# Fitting a nanobody to the helices of Sin3a

An arginine stood out from one helix of the paired amphipathic helix protein Sin3a from Mucorales, and the starting nanobody met it with a salt bridge, backbone hydrogen bonds and side-chain packing. Variants of this nanobody were each compared with the best design so far, called the working design. Every structure, and every verdict on whether binding rose, fell or held, came from calculation rather than measurement.

Target sequence, possibly a single domain: MDITEEHTKVIKQKDALTFLDDVRSEFPDDNNKVYQEFIAIMVDFRTKEIGTKQVLERTMQLFMGHHSLIQNFLQFLPPGHVLQKPKDLHDSTCIEITTPSGDLIIVDSTRGIVE

Starting nanobody: QVQLVESGGGLVQAGGSLRLSCAASGRTSSIFFMGWFRQAQGKEREFVATIVVGDGLTYYTNSVKGRFTISRDDATNTVYLQMNSLKPEDTAIYYCAAEGLFPSEDSKGLNEPDYWGQGTQVTVSS

The predicted pose of the binder on its target:
Amino acid sequence: MDITEEHTKVIKQKDALTFLDDVRSEFPDDNNKVYQEFIAIMVDFRTKEIGTKQVLERTMQLFMGHHSLIQNFLQFLPPGHVLQKPKDLHDSTCIEITTPSGDLIIVDSTRGIVE
Amino acid sequence: QVQLVESGGGLVQAGGSLRLSCAASGRTSSIFFMGWFRQAQGKEREFVATIVVGDGLTYYTNSVKGRFTISRDDATNTVYLQMNSLKPEDTAIYYCAAEGLFPSEDSKGLNEPDYWGQGTQVTVSS
Repeated sequence: MDITEEHTKVIKQKDALTFLDDVRSEFPDDNNKVYQEFIAIMVDFRTKEIGTKQVLERTMQLFMGHHSLIQNFLQFLPPGHVLQKPKDLHDSTCIEITTPSGDLIIVDSTRGIVE
Repeated sequence: QVQLVESGGGLVQAGGSLRLSCAASGRTSSIFFMGWFRQAQGKEREFVATIVVGDGLTYYTNSVKGRFTISRDDATNTVYLQMNSLKPEDTAIYYCAAEGLFPSEDSKGLNEPDYWGQGTQVTVSS
């Protein structure tokens, strides 16, 4: 996997409406429950009730086990967040995120856990 | 980029109604939320209402629920805020805001809408 490929995806593919169609497609038989909960999380962010870390925590739990969806979601993180794969390549479900303040967040898409 | 132009503000008596408009132009395909914030003199800007582009879901702050209605015209990229049963405490500058799915954030990691209009004054007299 080429690191340039990850960078290109982040730059070229952000149509939020397309991502929301992906969410609905990933959970087709739940009467839009997951979709509506995701929107509620983002509304809480709009109202400043929660910040980016809380969005990550709640969204990772909501999308638990849906690796492709989680990967796409993480490409929307605000500027200054740096995504890296862990050095241990056999653990492909974990992504390290360095925040603008220098804090480290570890995302496990299989378990939906945020450190 | 995106430009937002508000209109419809003014002076109205308590119990009256106003309708605000916000027209978006430019690179609007990245917009996911369009909505309104307001700032009363001496107070911080606060969220009022937002609408999800596409499916039309709406969200309101509690103090305006049942009195204000947000709607959107997809053909013109225009959002409206119908304000009924207005109270003096609704007096504020109302700002249209447009946001992507993950807009920019401030230094505390909280939401900062990507685009703001110039604001329109709403004054409700008693």

Numbering is sequential along each chain, without an antibody scheme. The arginine was target R46, and all replacements were in the nanobody, mostly in its binding loops, CDR1 to CDR3.

## CDR1 and CDR2 against the helices

The variant S29->I + F33->I + D55->E was predicted to bind far worse. In CDR1, S29 had made no lasting contact, while F33 had rested on target M42, V43 and R46. D55 in CDR2 had hydrogen-bonded to target Y35. The variant could not be placed reliably, so the effects of losing a ring and lengthening an acid remained unclear.

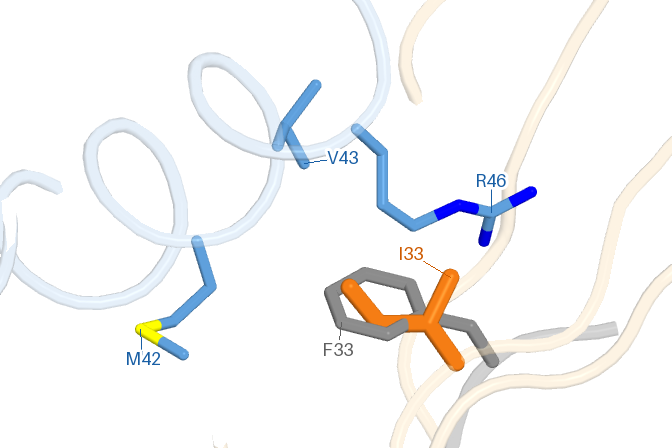
F33->I beside target M42, V43 and R46, with the old side chain gray, the new one orange and target residues blue. Throughout, dashed lines are the polar contacts of just the one model drawn; only those that persist from model to model count as bonds in the text.

F32->K + F33->Q + E105->F was strongly disfavored by the calculation and gave no trustworthy pose. F32 had covered target L17, L20 and I39, and CDR3's E105 had hydrogen-bonded to target T52. Putting charged and polar groups against a largely hydrophobic surface may have been costly.

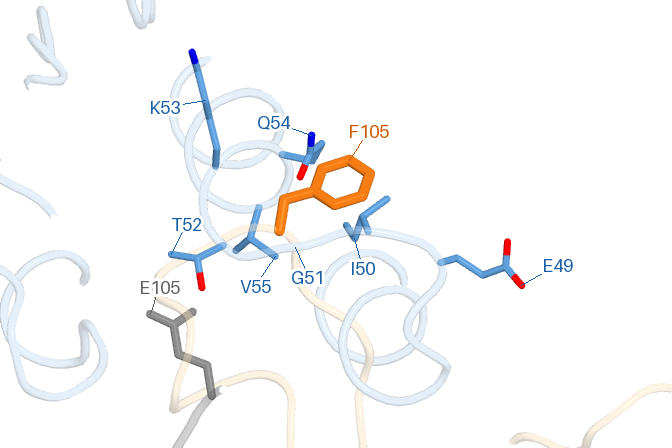
E105->F laid onto the earlier pose, near target G51, T52 and K53.

With Y59->L + P103->Q, predicted binding was reduced. Y59 in CDR2 had lain on target I39 and V43, and P103 in CDR3 on target F45 and R46. No dependable pose emerged, but the variant gave up both a broad ring and a proline that may have braced the loop.

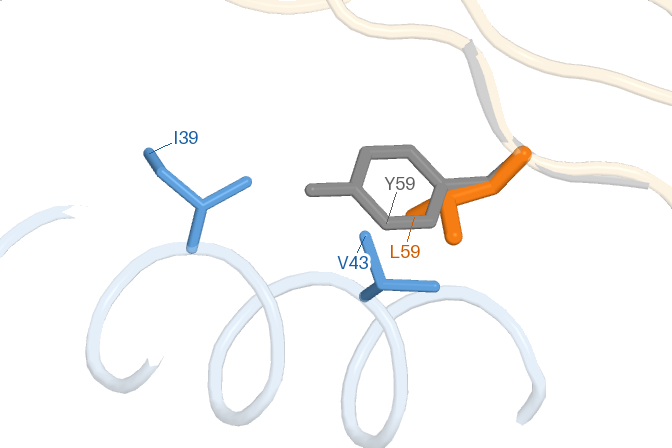
Y59->L laid onto the earlier pose, beside target I39 and V43.

## CDR3 and its neighbors

L57->W + F102->N was inferior by the score, and its placement was uncertain. L57 in CDR2 had lacked a stable contact, whereas F102 in CDR3 had nestled among target M42, V55, F73, F76 and L77. A small polar amide would probably fill that oily pocket poorly.

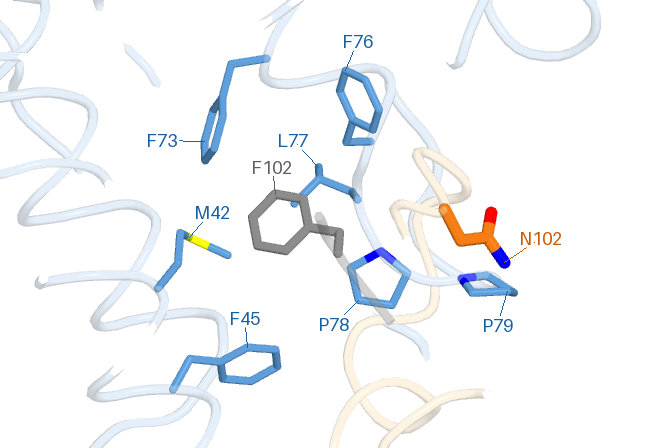
F102->N laid onto the earlier pose, among target M42, F73, F76 and L77.

S104->D + E105->Y was predicted to bind better and became the working design. S104 had had no regular partner, but D104 formed a salt bridge with target K9. Y105 traded the glutamate's bond to target T52 for one to the backbone of F76, and packed against L77, P78 and P79. Charge pairing and a ring suited to proline surfaces could both have helped.

Elsewhere, binder D55 gained a salt bridge to target R24, L57 reached target Q36, and N111 moved from target R46 to K48. The backbone bonds from binder L101 to target R46 and from G109 to target T52 were lost.

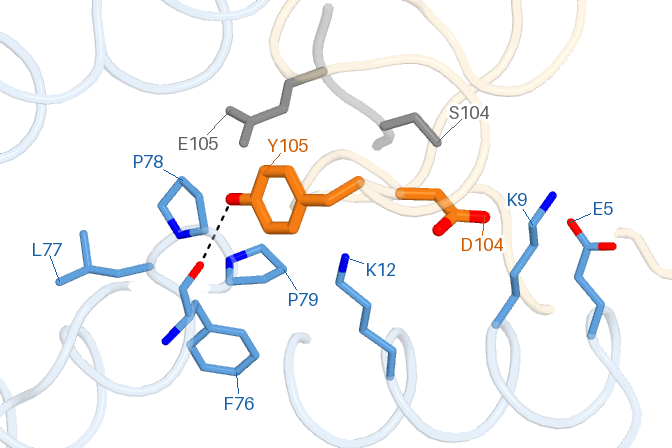
S104->D + E105->Y near target K9, F76, L77, P78 and P79, with the old binder laid onto the new pose.

F33->Y + S107->N was predicted to destabilize the complex. F33 now lay on target I39 and V43, while the tyrosine touched V43 and R46 instead. Neither residue at CDR3 position 107 held a contact, which suggested, without proving it, that the added hydroxyl suited this nonpolar patch poorly.

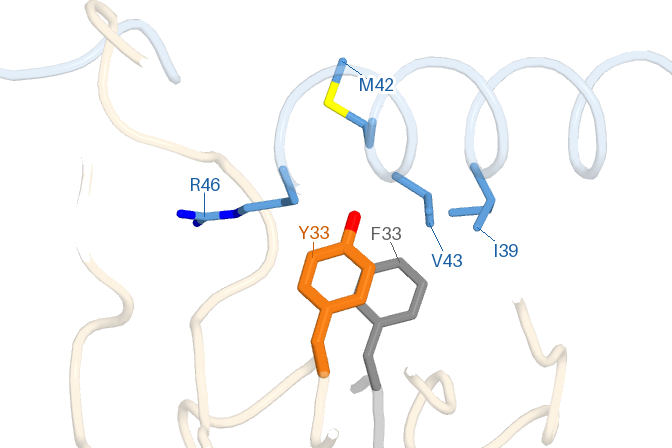
F33->Y beside target I39, M42, V43 and R46.

Predicted binding fell sharply with F33->D + Y105->E, and no convincing pose was found. Acids replaced the rings that had covered target I39 and V43 and the L77 to P79 loop. Glutamate at 105 had been workable in the starting design, so burying a charge at 33 was the stronger suspect.

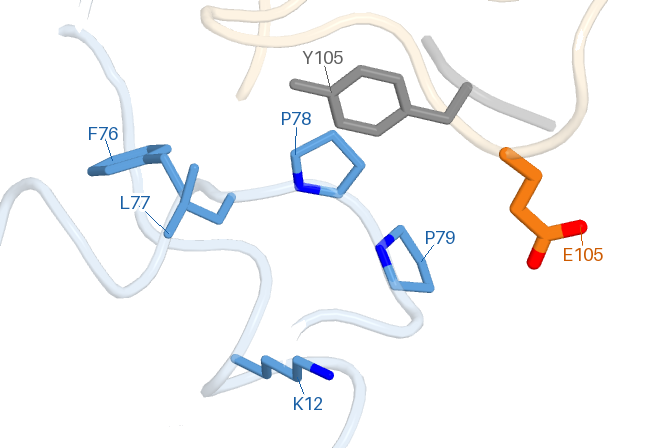
Y105->E near target F76, L77, P78 and P79.

L57->T + L110->G + N111->L was far inferior by the score. The smaller T57 let go of target Y35 and Q36, and G110 in CDR3 let go of P78. L111 only grazed target F45 and R46, where the asparagine had leaned on K48. The nanobody shifted, also losing D55's salt bridge and some CDR1 packing, so the damage appeared to be spread widely.

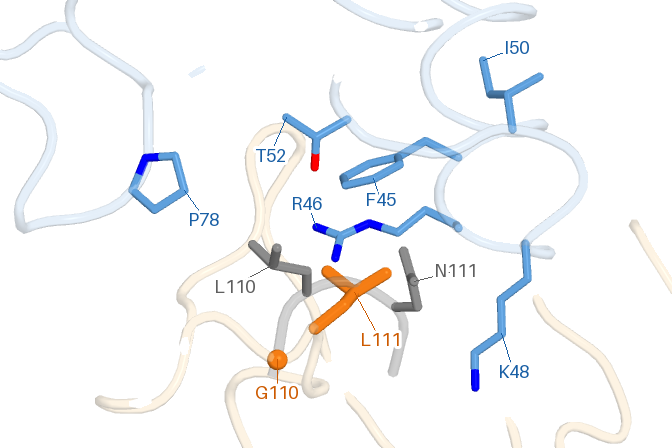
L110->G + N111->L near target F45, R46, K48 and P78.

L57->V + P103->K + Y105->L was predicted to bind worse. V57 fell short of target Y35 and Q36. K103 kept the contact with target F45 and added T52, but lacked the proline's backbone bond to K12. In a different pose, L105 settled among target residues including L56, L77, H81 and I97. That extensive new packing evidently did not make up for the other changes.

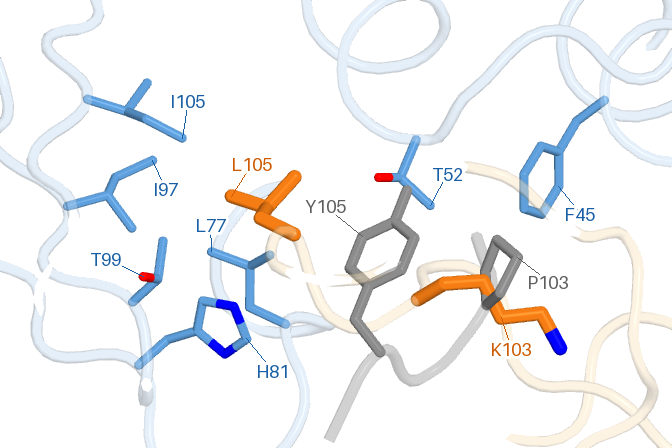
P103->K + Y105->L near target F45, T52, L77, H81 and I97, with the old binder laid onto the new pose.

## Around target Y35 and the hydrophobic pocket

The calculation heavily disfavored F33->A + D55->N + G100->D, which had no reliable placement. Alanine removed the ring from target I39 and V43, asparagine removed the charge paired with target R24, and aspartate added an acid where CDR3's glycine had just brushed target Q13. Any of these could have contributed.

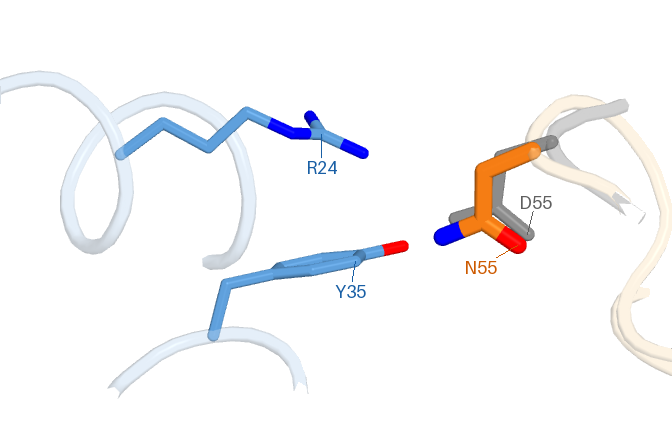
D55->N laid onto the earlier pose, beside target R24 and Y35.

D55->N + L101->I was predicted to destabilize the complex greatly. N55 still touched target Y35 but lost both the hydrogen bond to it and the salt bridge to R24. L101 had spanned target A16, L20 and M42, whereas isoleucine, which branches nearer the backbone, reached only L20. The pose shifted, drawing binder Y59 off target I39 and A40. Chemically modest replacements thus seemed able to disturb a close fit.

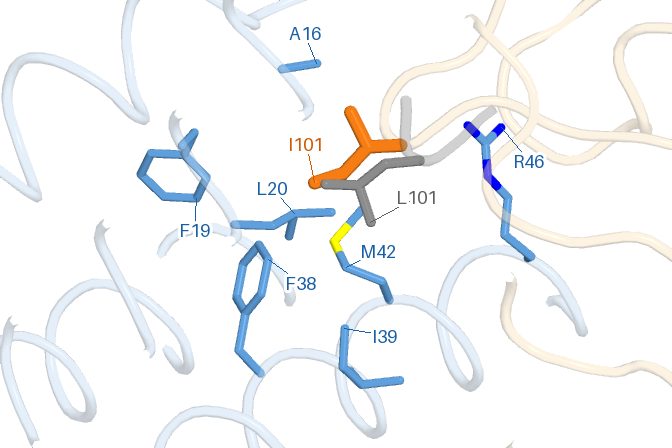
L101->I among target A16, L20, M42 and neighboring residues.

For D55->L + F102->Y, predicted binding was much reduced. L55 packed on target Y35 but could make neither of the aspartate's polar interactions. F102 had by now sat among target A16, F38, M42, F73 and F76. Tyrosine retained only F73 and F76, adding a backbone bond to Q13, perhaps because the pocket could not accommodate its hydroxyl.

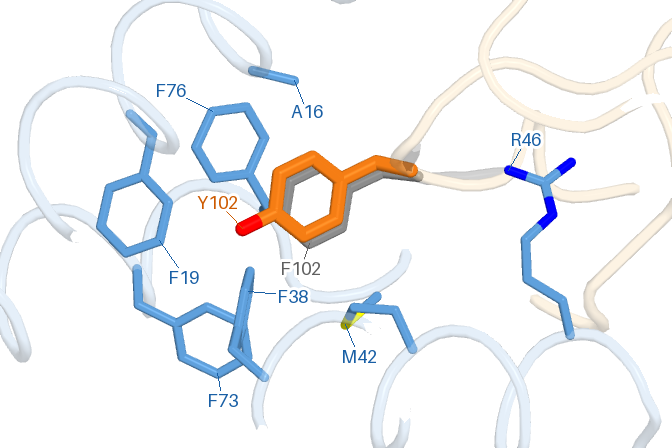
F102->Y among target A16, F38, M42, F73 and F76.

F32->W + F102->I + N111->Q was predicted to bind much worse. It enlarged the ring over target L17, L20 and I39, removed the ring from the pocket and lengthened the amide beside target K48. Without a credible pose, poor shape matching was only a possible explanation.

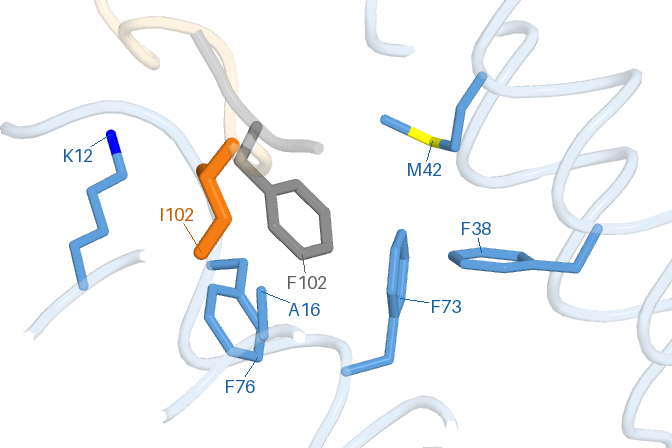
F102->I laid onto the earlier pose, among target A16, F38, M42, F73 and F76.

## The proline loop, target R46 and the CDR1 edge

Y105->H + Y115->Q was disfavored by the calculation. The nanobody adopted another pose, in which H105 had left the target's L77 to P79 loop to pack on F45 and bond to its backbone. Q115, at the end of CDR3, lost the tyrosine's hydrogen bonds to target E6 and K9. Both tyrosines may have helped to orient the loop.

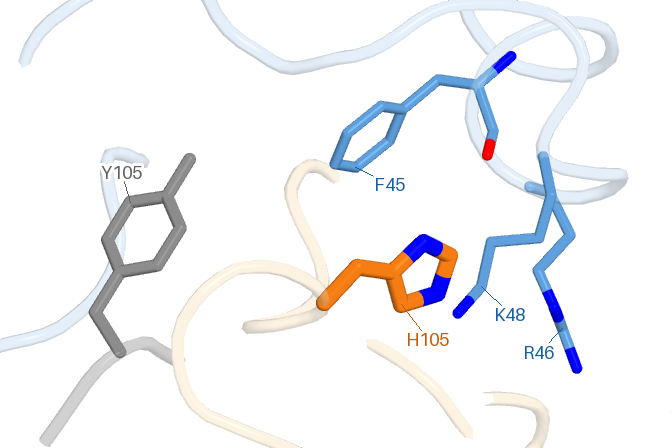
Y105->H near target F45, R46 and K48, with the old binder laid onto the new pose.

D55->A + E99->Y + N111->P scored as far inferior. A55 scarcely reached target Y35 and offered R24 no charge. Y99 in CDR3 kept the packing on target R46 without the glutamate's salt bridge, and P111 lost hold of target K48. As the pose shifted, binder E112 also lost its salt bridge to K48. The combined loss of polar anchors was a plausible cause.

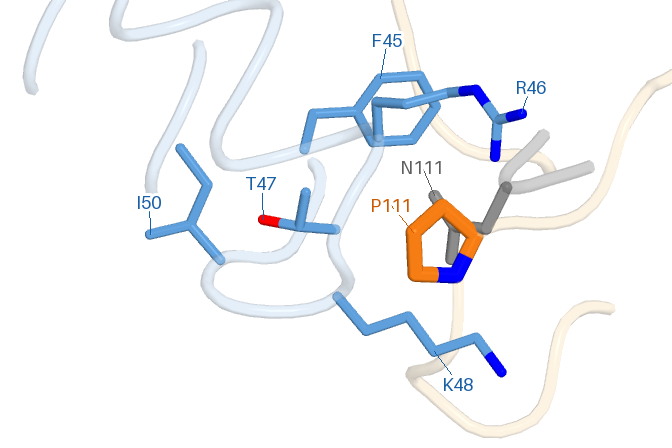
N111->P near target F45, R46, T47 and K48.

F32->G + Y105->F was predicted to weaken the complex severely. Glycine left target L17, L20 and I39 without their partner. F105, lacking the hydroxyl, made no bond to the backbone of target F76 and packed on T52, F73 and L77 instead. Binder L101 regained its backbone bond to target R46, but both it and F102 came away from M42. Thinner hydrophobic packing probably contributed.

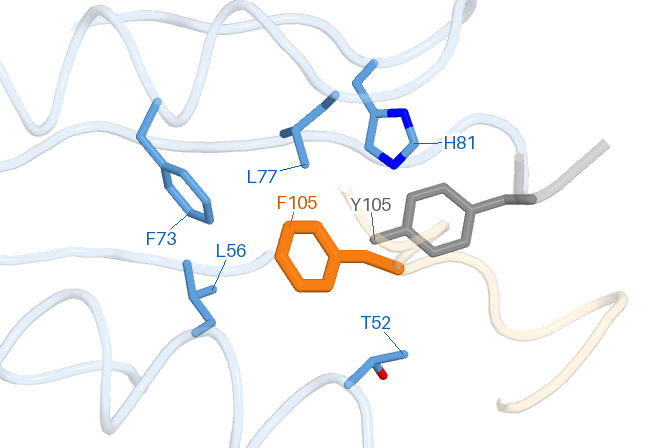
Y105->F near target T52, F73 and L77, with the old binder laid onto the new pose.

With F32->M + F33->Y, predicted binding dropped steeply and the pose was unresolved. The phenylalanines had together covered target L17, L20, I39 and V43. Tyrosine at 33 had already appeared in a disfavored variant, and flexible methionine may have compounded the problem.

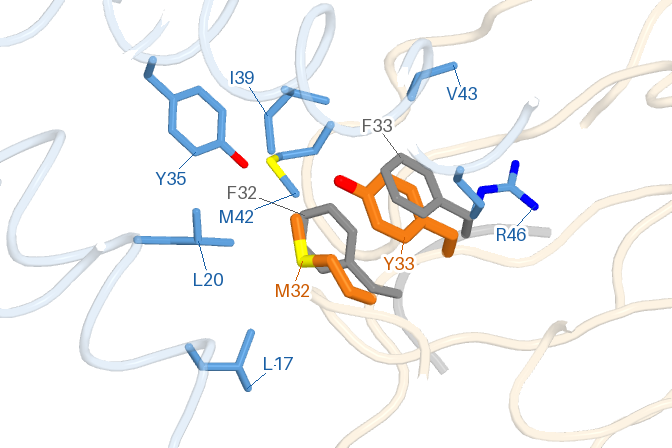
F32->M + F33->Y beside target L17, L20, I39 and V43.

F32->I + E99->L + G100->K was predicted to stabilize the complex and became the working design. I32 kept only target L17 of the phenylalanine's partners, and L99 packed on target R46 without the former salt bridge. K100 packed against target Q13, which glycine had merely skimmed, and its backbone hydrogen-bonded to R46. Binder N111 left target K48 to bond with R46 and the backbone of F45. These new interactions may have outweighed the losses, though no single replacement could be credited.

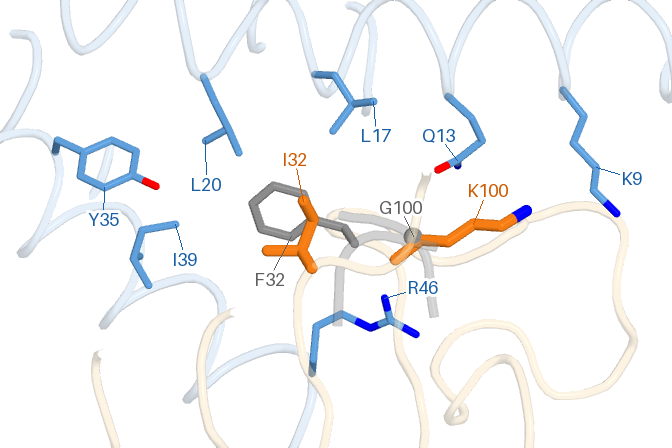
F32->I + G100->K near target Q13, L17, L20, I39 and R46.

## The interface as a whole

The best design carried F32->I + E99->L + G100->K + S104->D + E105->Y. It was predicted to bind far better than the starting nanobody, with moderate confidence in the modelled interface.

Final nanobody: QVQLVESGGGLVQAGGSLRLSCAASGRTSSIIFMGWFRQAQGKEREFVATIVVGDGLTYYTNSVKGRFTISRDDATNTVYLQMNSLKPEDTAIYYCAALKLFPDYDSKGLNEPDYWGQGTQVTVSS

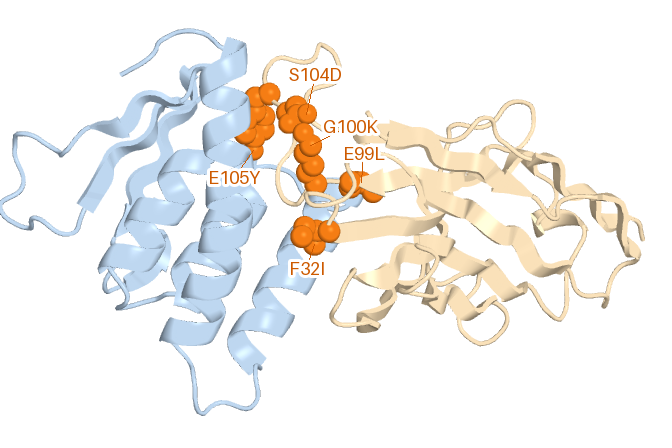
The final complex, with the target pale blue, the binder pale orange and side chains that differ from the start as orange spheres.

Because replacements always came in groups, the preferences below are inferences. The predictions favored a hydrophobic center, with binder F102 among target A16, M42, F73 and F76, L101 on L20 and M42, and F33 and Y59 over I39 and V43. Binder position 32, beside target L17, did not require a ring, although isoleucine was the only replacement there found in a favored variant.

Around target R46, the predictions favored packing from binder L99 and P103 and hydrogen bonds from N111 and the backbones of K100 and E112. Binder D114 supplied a salt bridge to it, so an acid at 99 was dispensable in this setting. At the rim, they favored acids facing target lysines, D104 and D106 at K9 and E112 at K48, although D106 also lay near the like-charged target E5. They also favored tyrosine at 105 against target P78 and P79, and aspartate at 55 bonded to target Y35.

The calculations argued against replacing F33, D55 or F102, even conservatively, since every variant that did so was disfavored. The same held for variants that shortened L57, stripped position 32 to glycine, or exchanged P103 or N111.